Engineer: An arginine on a helix of this Enterobacterales lysozyme meets both acidic and greasy side chains of a 64-residue minibinder.

The target sequence: MNVSENGLALIKRFEGCRLSAYQDSVGAWTIGYGHTDGVQPGDKISQEEADRLLTEDAAAFGEEVMILVTVPLNQNQFDALVSFTYNLGANNLKSSTLLRRLNEGNYRAAADQFTRWVFANNRYLPGLKVRREAERDLFLS

The starting binder: SPDHDDLTDEELEFLQREFGVKSLDEADGMDPEEFFRLLAAARAGDPAAREALRRKFEAARRAR

In silico complex, binder last:
């Protein structure tokens, strides 16, 4: 299953885009929509390259989602999980109550778990709550 | 587990600051009434309530 335009738009809404390399909050060199692999200080890319990196990164996280999820997903559910995993990483999905409820076949209970993931960098981030709500709403749509 | 739609921003900040909560999954298995009673008491400065919550979060982390 491939990430749809809706899934990519959701990620773009919350990740932001930078065309010159910068260091994130933990010092990782980052470019585009949160891309880190192979990024060097001073790197610059076009918007077209940023979009290509996003599509490739989303596809890689989509493969991880398909490995971890053992129940059927519709397109909206898949896109929401890819956005969640893009932001939080596959290890957080793997250990989550969200994944456990989902793999038990309880899609509604899984949807209710998105808003548990609102902390980053040893802080509560209200912007993550907004993101988790948007992901839950897509999952349920 | 606690109803996460009922936690205020201030409560969420307190939970992270005092107990290092990384996800509200760590509150799974806690009785909601007891959790909110202990949270209110801990925020008011009750050290026994703070210790009780700390032990519950530590136990939840070990069980994951």
């Amino acid at each position: 299953m491939n990430v749809s335009e809706n899934g990519l738009a959701l990620i773009k809404r919350f990740e932001g885009c930078r065309l010159s390399a910068y260091q994130d909050s933990v010092g990782a060199w980052t470019i585009g929509y949160g891309h880190t692999d192979g990024v060097q200080p001073g790197d610059k890319i076009s918007q077209e390259e940023a979009d290509r990196l996003l599509t490739e990164d989303a596809a890689a996280f989509g493969e991880e989602v398909m490995i971890l999820v053992t129940v059927p997903l519709n397109q909206n559910q898949f896109d929401a999980l890819v956005s969640f995993t893009y932001n939080l990483g596959a290890n957080n999905l793997k250990s989550s109550t969200l994944l456990r409820r989902l793999n038990e076949g309880n899609y509604r209970a899984a949807a209710d778990q998105f808003t548990r993931w609102v902390f980053a960098n040893n802080r509560y981030l209200p912007g993550l709550k907004v993101r988790r709500e948007a992901e839950r709403d897509l999952f349920l749509s | 587990s606690p109803d996460h739609d009922d936690l205020t921003d201030e409560e969420l900040e307190f939970l992270q600051r005092e107990f290092g909560v990384k996800s509200l999954d760590e509150a799974d298995g806690m009785d909601p009434e007891e959790f909110f009673r202990l949270l209110a008491a801990a925020r008011a400065g009750d050290p026994a309530a703070r210790e009780a919550l700390r032990r519950k979060f530590e136990a939840a982390r070990r069980a994951r």

Analyst: That is R116, and nearby target residues W117, F119 and Y124 offer aromatic surfaces. Every structure and every shift in binding here comes from computation, with no measurement to confirm it. Residues we mention numbered up to 64 are the binder's; higher ones are the target's.

Engineer: Each round modifies the parent, the best design so far. How do L to K at position 12 and Q to G at position 16 fare?

Analyst: In the first helix, L12 rests against target F119 and Y124, while Q16 touches F119, N122 and R123 and hydrogen-bonds to N122's backbone. The pair ranks better and becomes the parent. K12 keeps both aromatic contacts, despite approaching positively charged K129. G16 hardly touches anything and E13 leaves Y124, but R17 gains a backbone hydrogen bond with N122. Perhaps glycine lets that target loop approach.

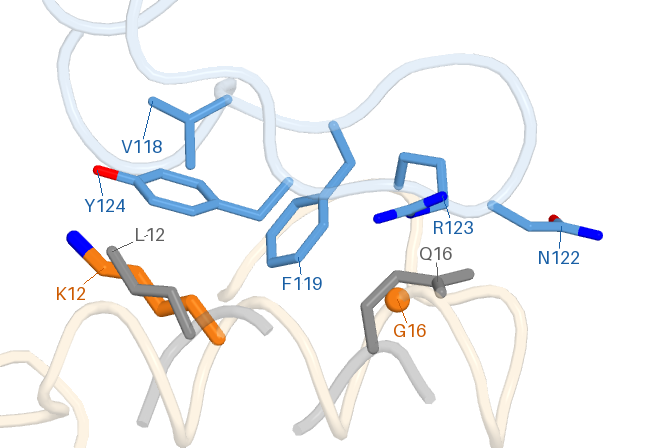
L to K at position 12 and Q to G at position 16 near F119, N122 and Y124, with old side chains gray, new ones orange and target residues blue. Dashes in these pictures mark polar contacts in a single prediction; the text counts only contacts that most of the models share.

Engineer: What about D to I at position 9 with D to Y at position 25?

Analyst: D9 hydrogen-bonds to target Y124. D25, in the second helix, bonds to T97's backbone, salt-bridges R116 and touches W117. This ranks far worse, with no reliable placement. Either lost carboxylate could be responsible.

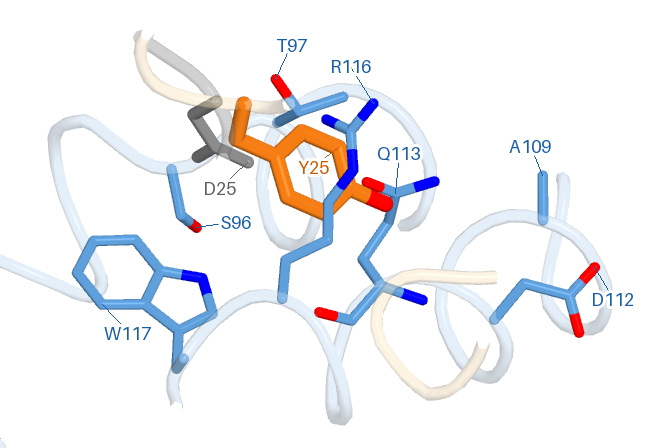
D to Y at position 25, overlaid on the parent's pose near target T97 and R116.

Engineer: And K to M at position 22 with D to T at position 28?

Analyst: Loop residue K22 grazes target N92, W117 and F119; D28 hydrogen-bonds to T97 and salt-bridges R116. The variant ranks far worse. M22 settles against W117, but T28 scarcely reaches R116, and D25 loses its T97 bond. The added packing probably cannot repay that polar loss.

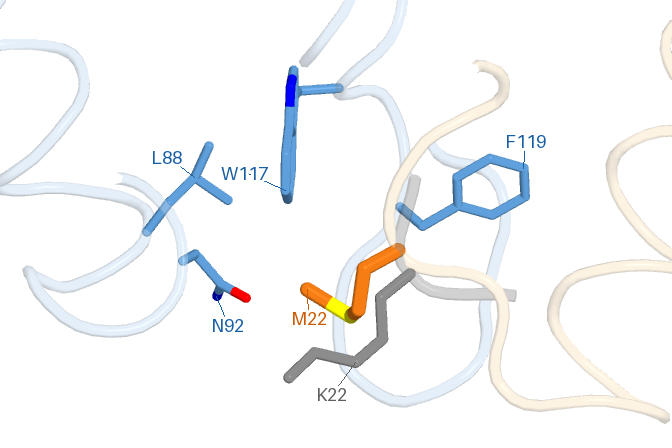
K to M at position 22 near target N92, W117 and F119.

Engineer: K to D at position 22, plus L to R at position 24?

Analyst: K22 is peripheral, whereas L24 lies against target R116 and F119 and bonds backbone to backbone with R116. The ranking is far worse, and the binding mode uncertain. A positive charge beside R116 is a plausible cause, though not isolated.

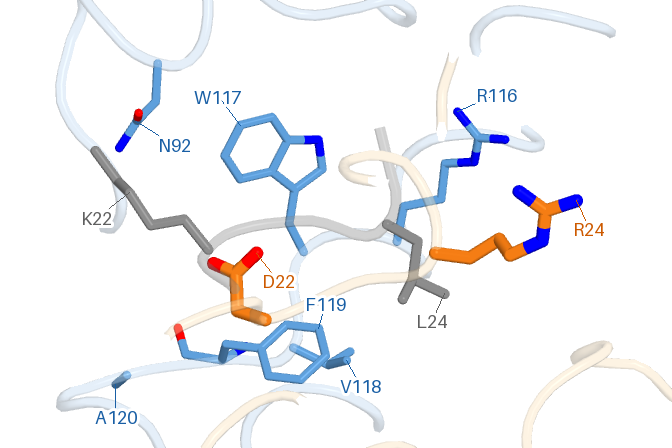
K to D at position 22 and L to R at position 24, overlaid on the parent's pose near target R116 and F119.

Engineer: How about E to R at position 13 and D to E at position 25?

Analyst: E13 salt-bridges target R123 and bonds to Y124's backbone; D25 holds T97 and R116. Together the substitutions rank far worse, leaving no dependable pose. R13 may repel R123, and the longer acid may fit poorly.

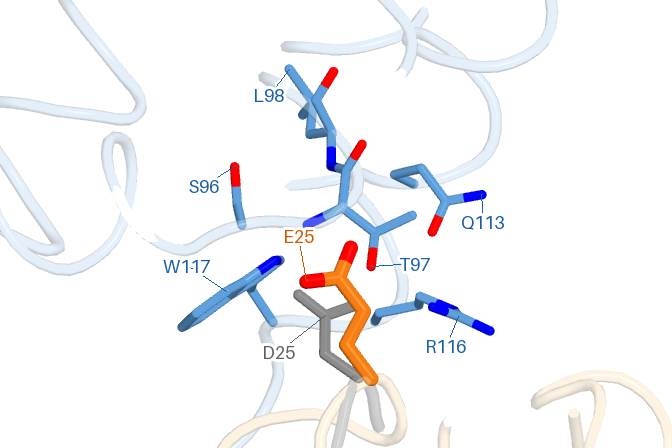
D to E at position 25, overlaid on the parent's pose near target T97 and R116.

Engineer: Take V to F at position 21 with D to S at position 28.

Analyst: V21, in the loop, touches target F119, and D28 links T97 and R116. This one ranks far worse. F21 still meets F119, but K12 loses that contact. D25 gains packing against T97, while S28 only brushes R116. Losing the acid at 28 again looks costly, although crowding by F21 may contribute.

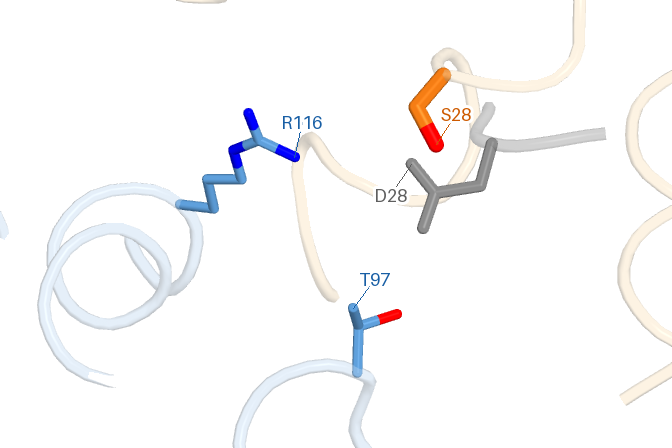
D to S at position 28 beside target T97 and R116.

Engineer: What follows from E to D at position 13 and V to M at position 21?

Analyst: E13 engages target R123 and Y124, and V21 meets F119. The ranking is about the same, so the parent stays. Both replacements preserve those contacts, and R17 now lies against the like-charged R123. Keeping an acid and a hydrophobic side chain apparently suffices here.

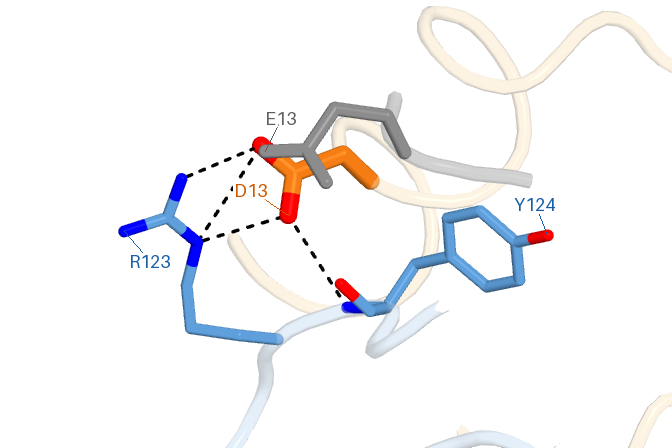
E to D at position 13 beside target R123 and Y124.

Engineer: G to Y at position 16, together with D to Y at position 25?

Analyst: G16 skims target F119 and N122; D25 contacts T97, R116 and W117. The result ranks far worse and has no trustworthy pose. Either ring could crowd the interface, and tyrosine cannot replace the salt bridge.

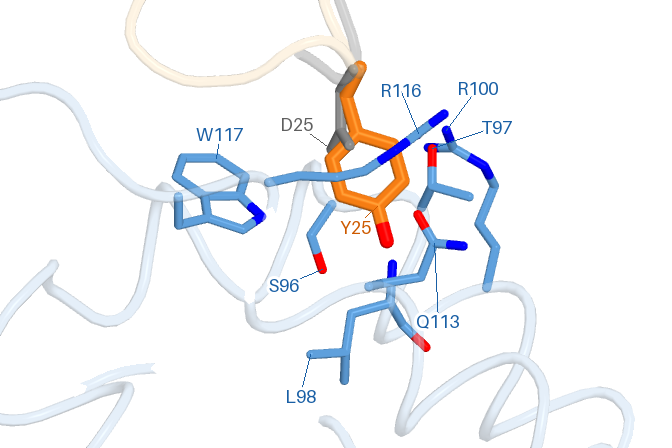
D to Y at position 25, overlaid on the parent's pose near target T97, R100 and R116.

Engineer: And D to V at position 5 with D to M at position 9?

Analyst: D5, in the opening loop, has no lasting target contact, while D9 touches and hydrogen-bonds to Y124. These rank far worse, without a settled placement. Both rounds replacing D9 suggest its bond matters, but neither isolates it.

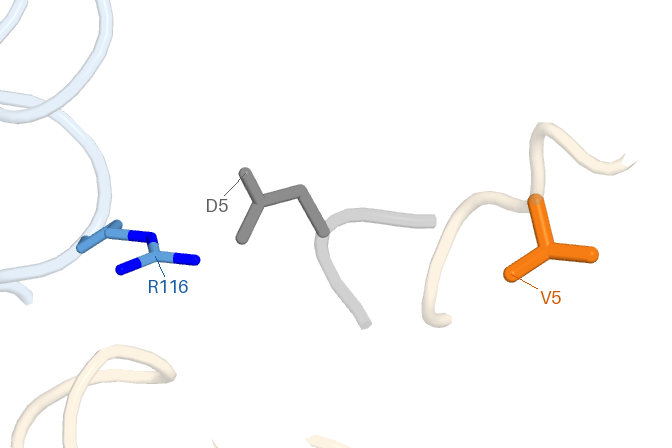
D to V at position 5, overlaid on the parent's pose near target R116.

Engineer: Consider K to F at position 12 with K to D at position 22.

Analyst: K12 lies across target F119 and Y124; K22 makes only glancing contacts. The design ranks worse. F12 adds V118 and D22 hydrogen-bonds to N122, but R17 loses its N122 bond and L24 leaves F119. The new contacts seem to displace more useful ones. Since D22 permits a pose here, R24 is the likelier culprit in their earlier pairing.

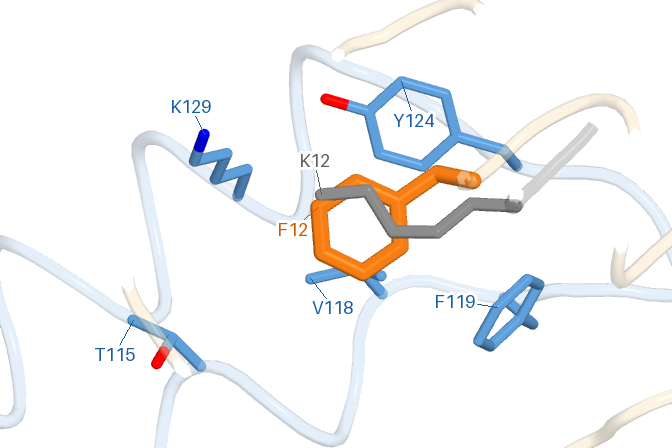
K to F at position 12 near target V118, F119 and Y124.

Engineer: What of G to M at position 16 and K to N at position 22?

Analyst: Both original residues sit lightly beside target F119, with G16 also near N122. The combination ranks far worse, and no clear pose emerges. Methionine may fill space the target loop needs, though N22 could share the blame.

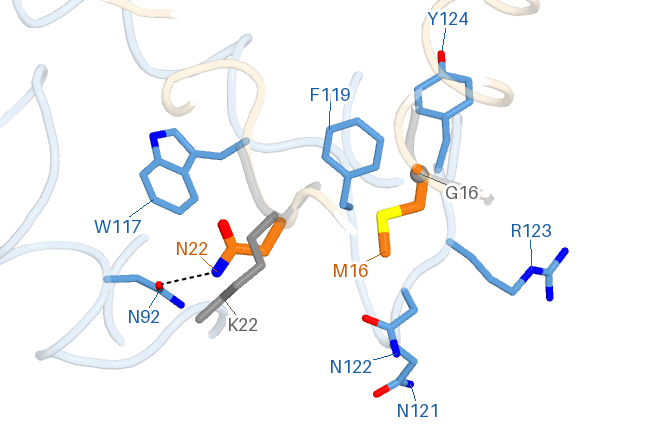
G to M at position 16 and K to N at position 22 near target F119 and N122.

Engineer: D to S at position 3, along with K to A at position 56?

Analyst: Neither D3, in the opening loop, nor K56, in the fourth helix, contacts the target steadily. The variant ranks better and is the new parent. S3 and A56 make no steady contact either, so the interface does not explain the gain.

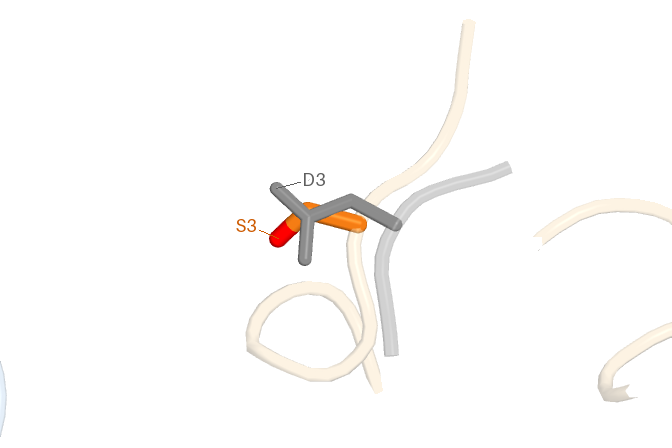
D to S at position 3, with no target residue close enough to draw.

Engineer: How do K to V at position 22 and L to Y at position 24 compare?

Analyst: K22 grazes target W117 and F119; L24 nestles against R116 and F119. They rank far worse than the parent. V22 stays peripheral, and R64 gains contact with S95. Y24 keeps its R116 contacts but loses F119, suggesting leucine's shape fits better.

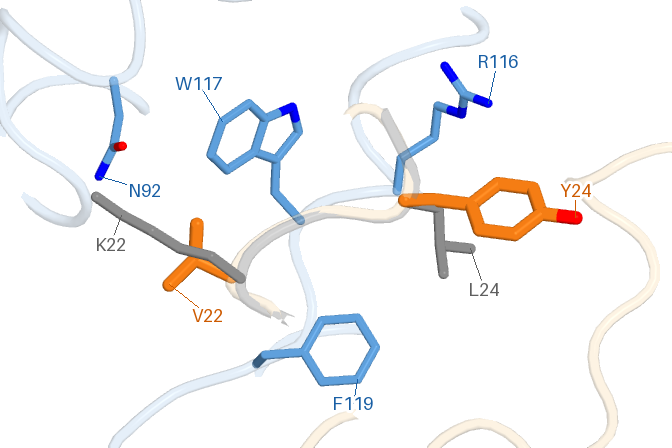
K to V at position 22 and L to Y at position 24 near target R116, W117 and F119.

Engineer: And S to Y at position 23 with R to Q at position 64?

Analyst: S23 sits against target W117, and the terminal R64 just reaches S95. This ranks far worse, with the placement unresolved. Tyrosine may be too large beside W117, but its effect is not separated from Q64's.

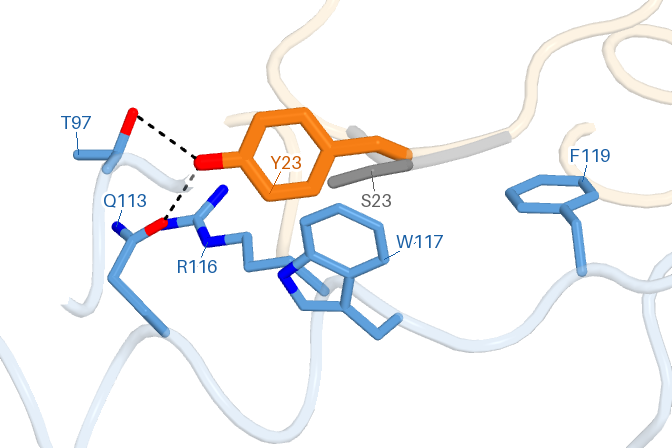
S to Y at position 23 near target R116 and W117.

Engineer: What about D to E at position 25 and R to D at position 64?

Analyst: D25 joins target T97's backbone to R116, while R64 brushes S95. The pair ranks worse. E25 still bonds to T97 and touches S96, but salt-bridges R100 instead of R116. D64 has no steady partner, D28 loses its T97 bond, and E13 its R123 bridge. The extra methylene seems to redirect the acid and disturb the network.

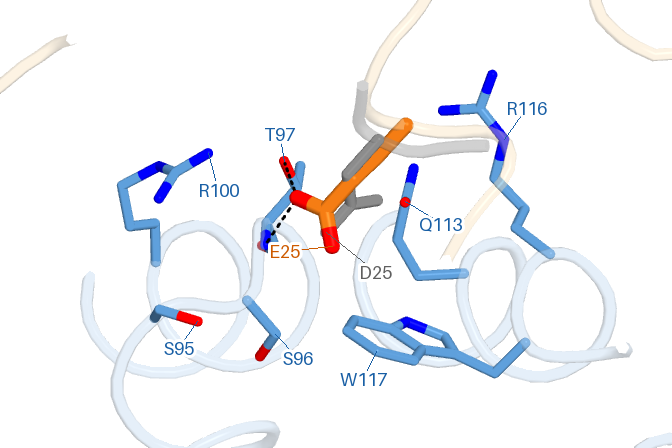
D to E at position 25 among target T97, R100 and R116.

Engineer: K to L at position 12, plus E to A at position 58?

Analyst: K12 touches target F119 and Y124 near K129; E58, in the fourth helix, has no stable contact. The ranking holds about level, and the parent remains. L12 keeps only Y124, A58 stays uninvolved, and E13's salt bridge goes. Relief of charge repulsion may offset those losses.

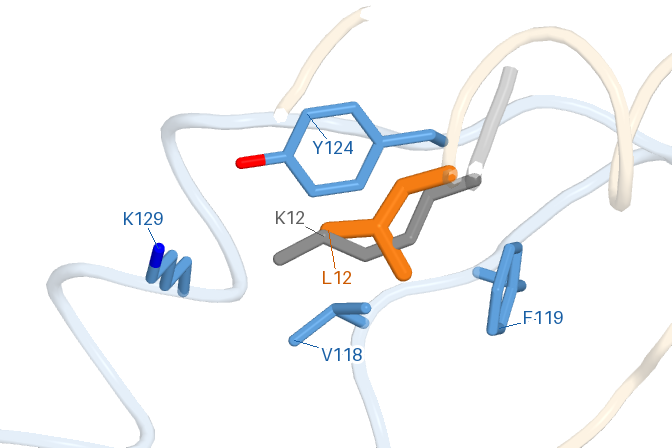
K to L at position 12 near target F119, Y124 and K129.

Engineer: And K to L at position 12 with A to R at position 63?

Analyst: K12 has those same aromatic partners, and A63 has none. Again the design ranks about the same and is not adopted. L12 meets target Y124, and R63 finds no steady partner. Leucine's near equivalence hints that G16 drives the first round's gain.

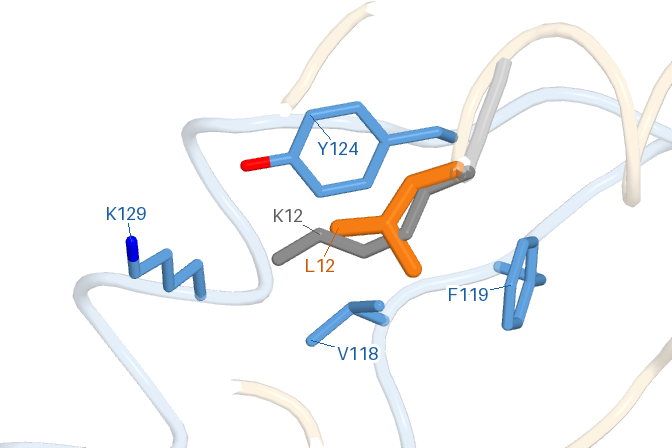
K to L at position 12 beside target V118, F119 and Y124.

Engineer: Take E to F at position 13 with D to S at position 25.

Analyst: E13 pairs with target R123, and D25 with R116 and T97's backbone. Replacing them ranks far worse and yields no credible pose, probably because both salt bridges become impossible.

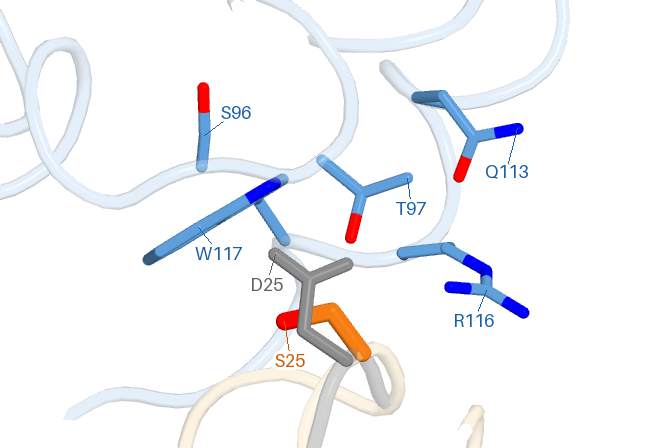
D to S at position 25, overlaid on the parent's pose near target T97 and R116.

Engineer: How about K to I at position 12 and E to W at position 13?

Analyst: K12 rests on target F119 and Y124, while E13 pairs with R123. The outcome is a far worse ranking. I12 keeps both rings, W13 meets Y124, and D9 gains a bridge to K129, but the R123 bridge and R17's bond to N122 disappear. Hydrophobic contact appears a poor exchange for them.

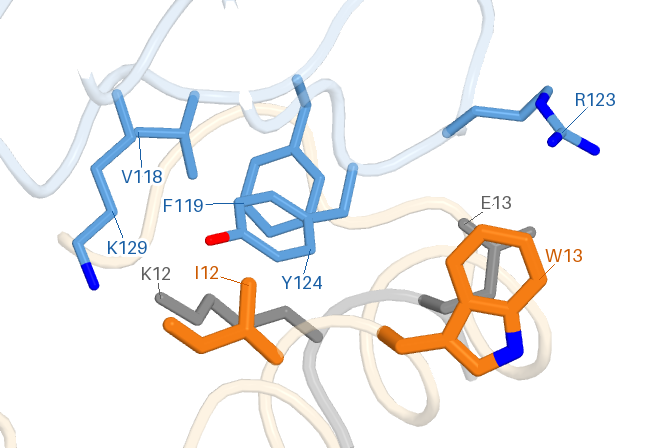
K to I at position 12 and E to W at position 13 near target F119, R123 and Y124.

Engineer: Which design comes out best overall?

Analyst: The parent carrying S3, K12, G16 and A56. It ranks far better than the start, with a confidently predicted interface in which D5 also salt-bridges target R116.

Its sequence: SPSHDDLTDEEKEFLGREFGVKSLDEADGMDPEEFFRLLAAARAGDPAAREALRRAFEAARRAR

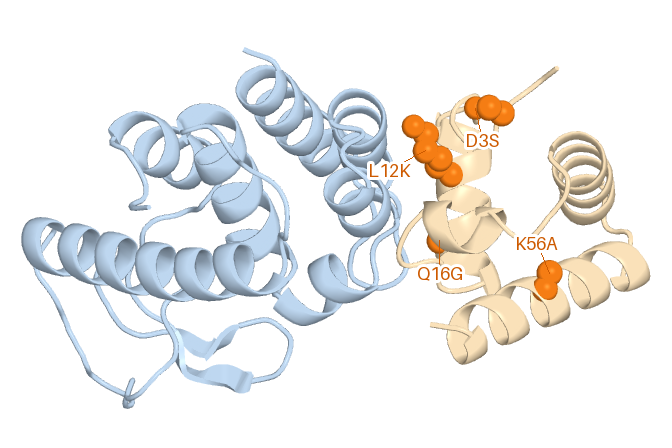
The final complex, with the target pale blue, the binder pale orange and side chains differing from the start as orange spheres.

Engineer: So what does this target want from a binder?

Analyst: The predictions favor acids around target R116, especially aspartates at 25 and 28 that also hydrogen-bond to T97. They favor leucine at 24 against R116 and F119, a small residue at 23 beside W117, and valine or methionine at 21 on F119. Along the first helix, they prefer aspartate at 9 for Y124, lysine or leucine at 12, either acid at 13 for R123, and glycine at 16, next to the backbone bond with N122.

Because the substitutions come in pairs, these individual preferences remain inferences. For predicted binding, avoid removing the interface acids, lengthening D25, or adding bulk at 16, 23 or 24. Extra hydrophobic contact does not appear to compensate for breaking the polar links to the target's arginines.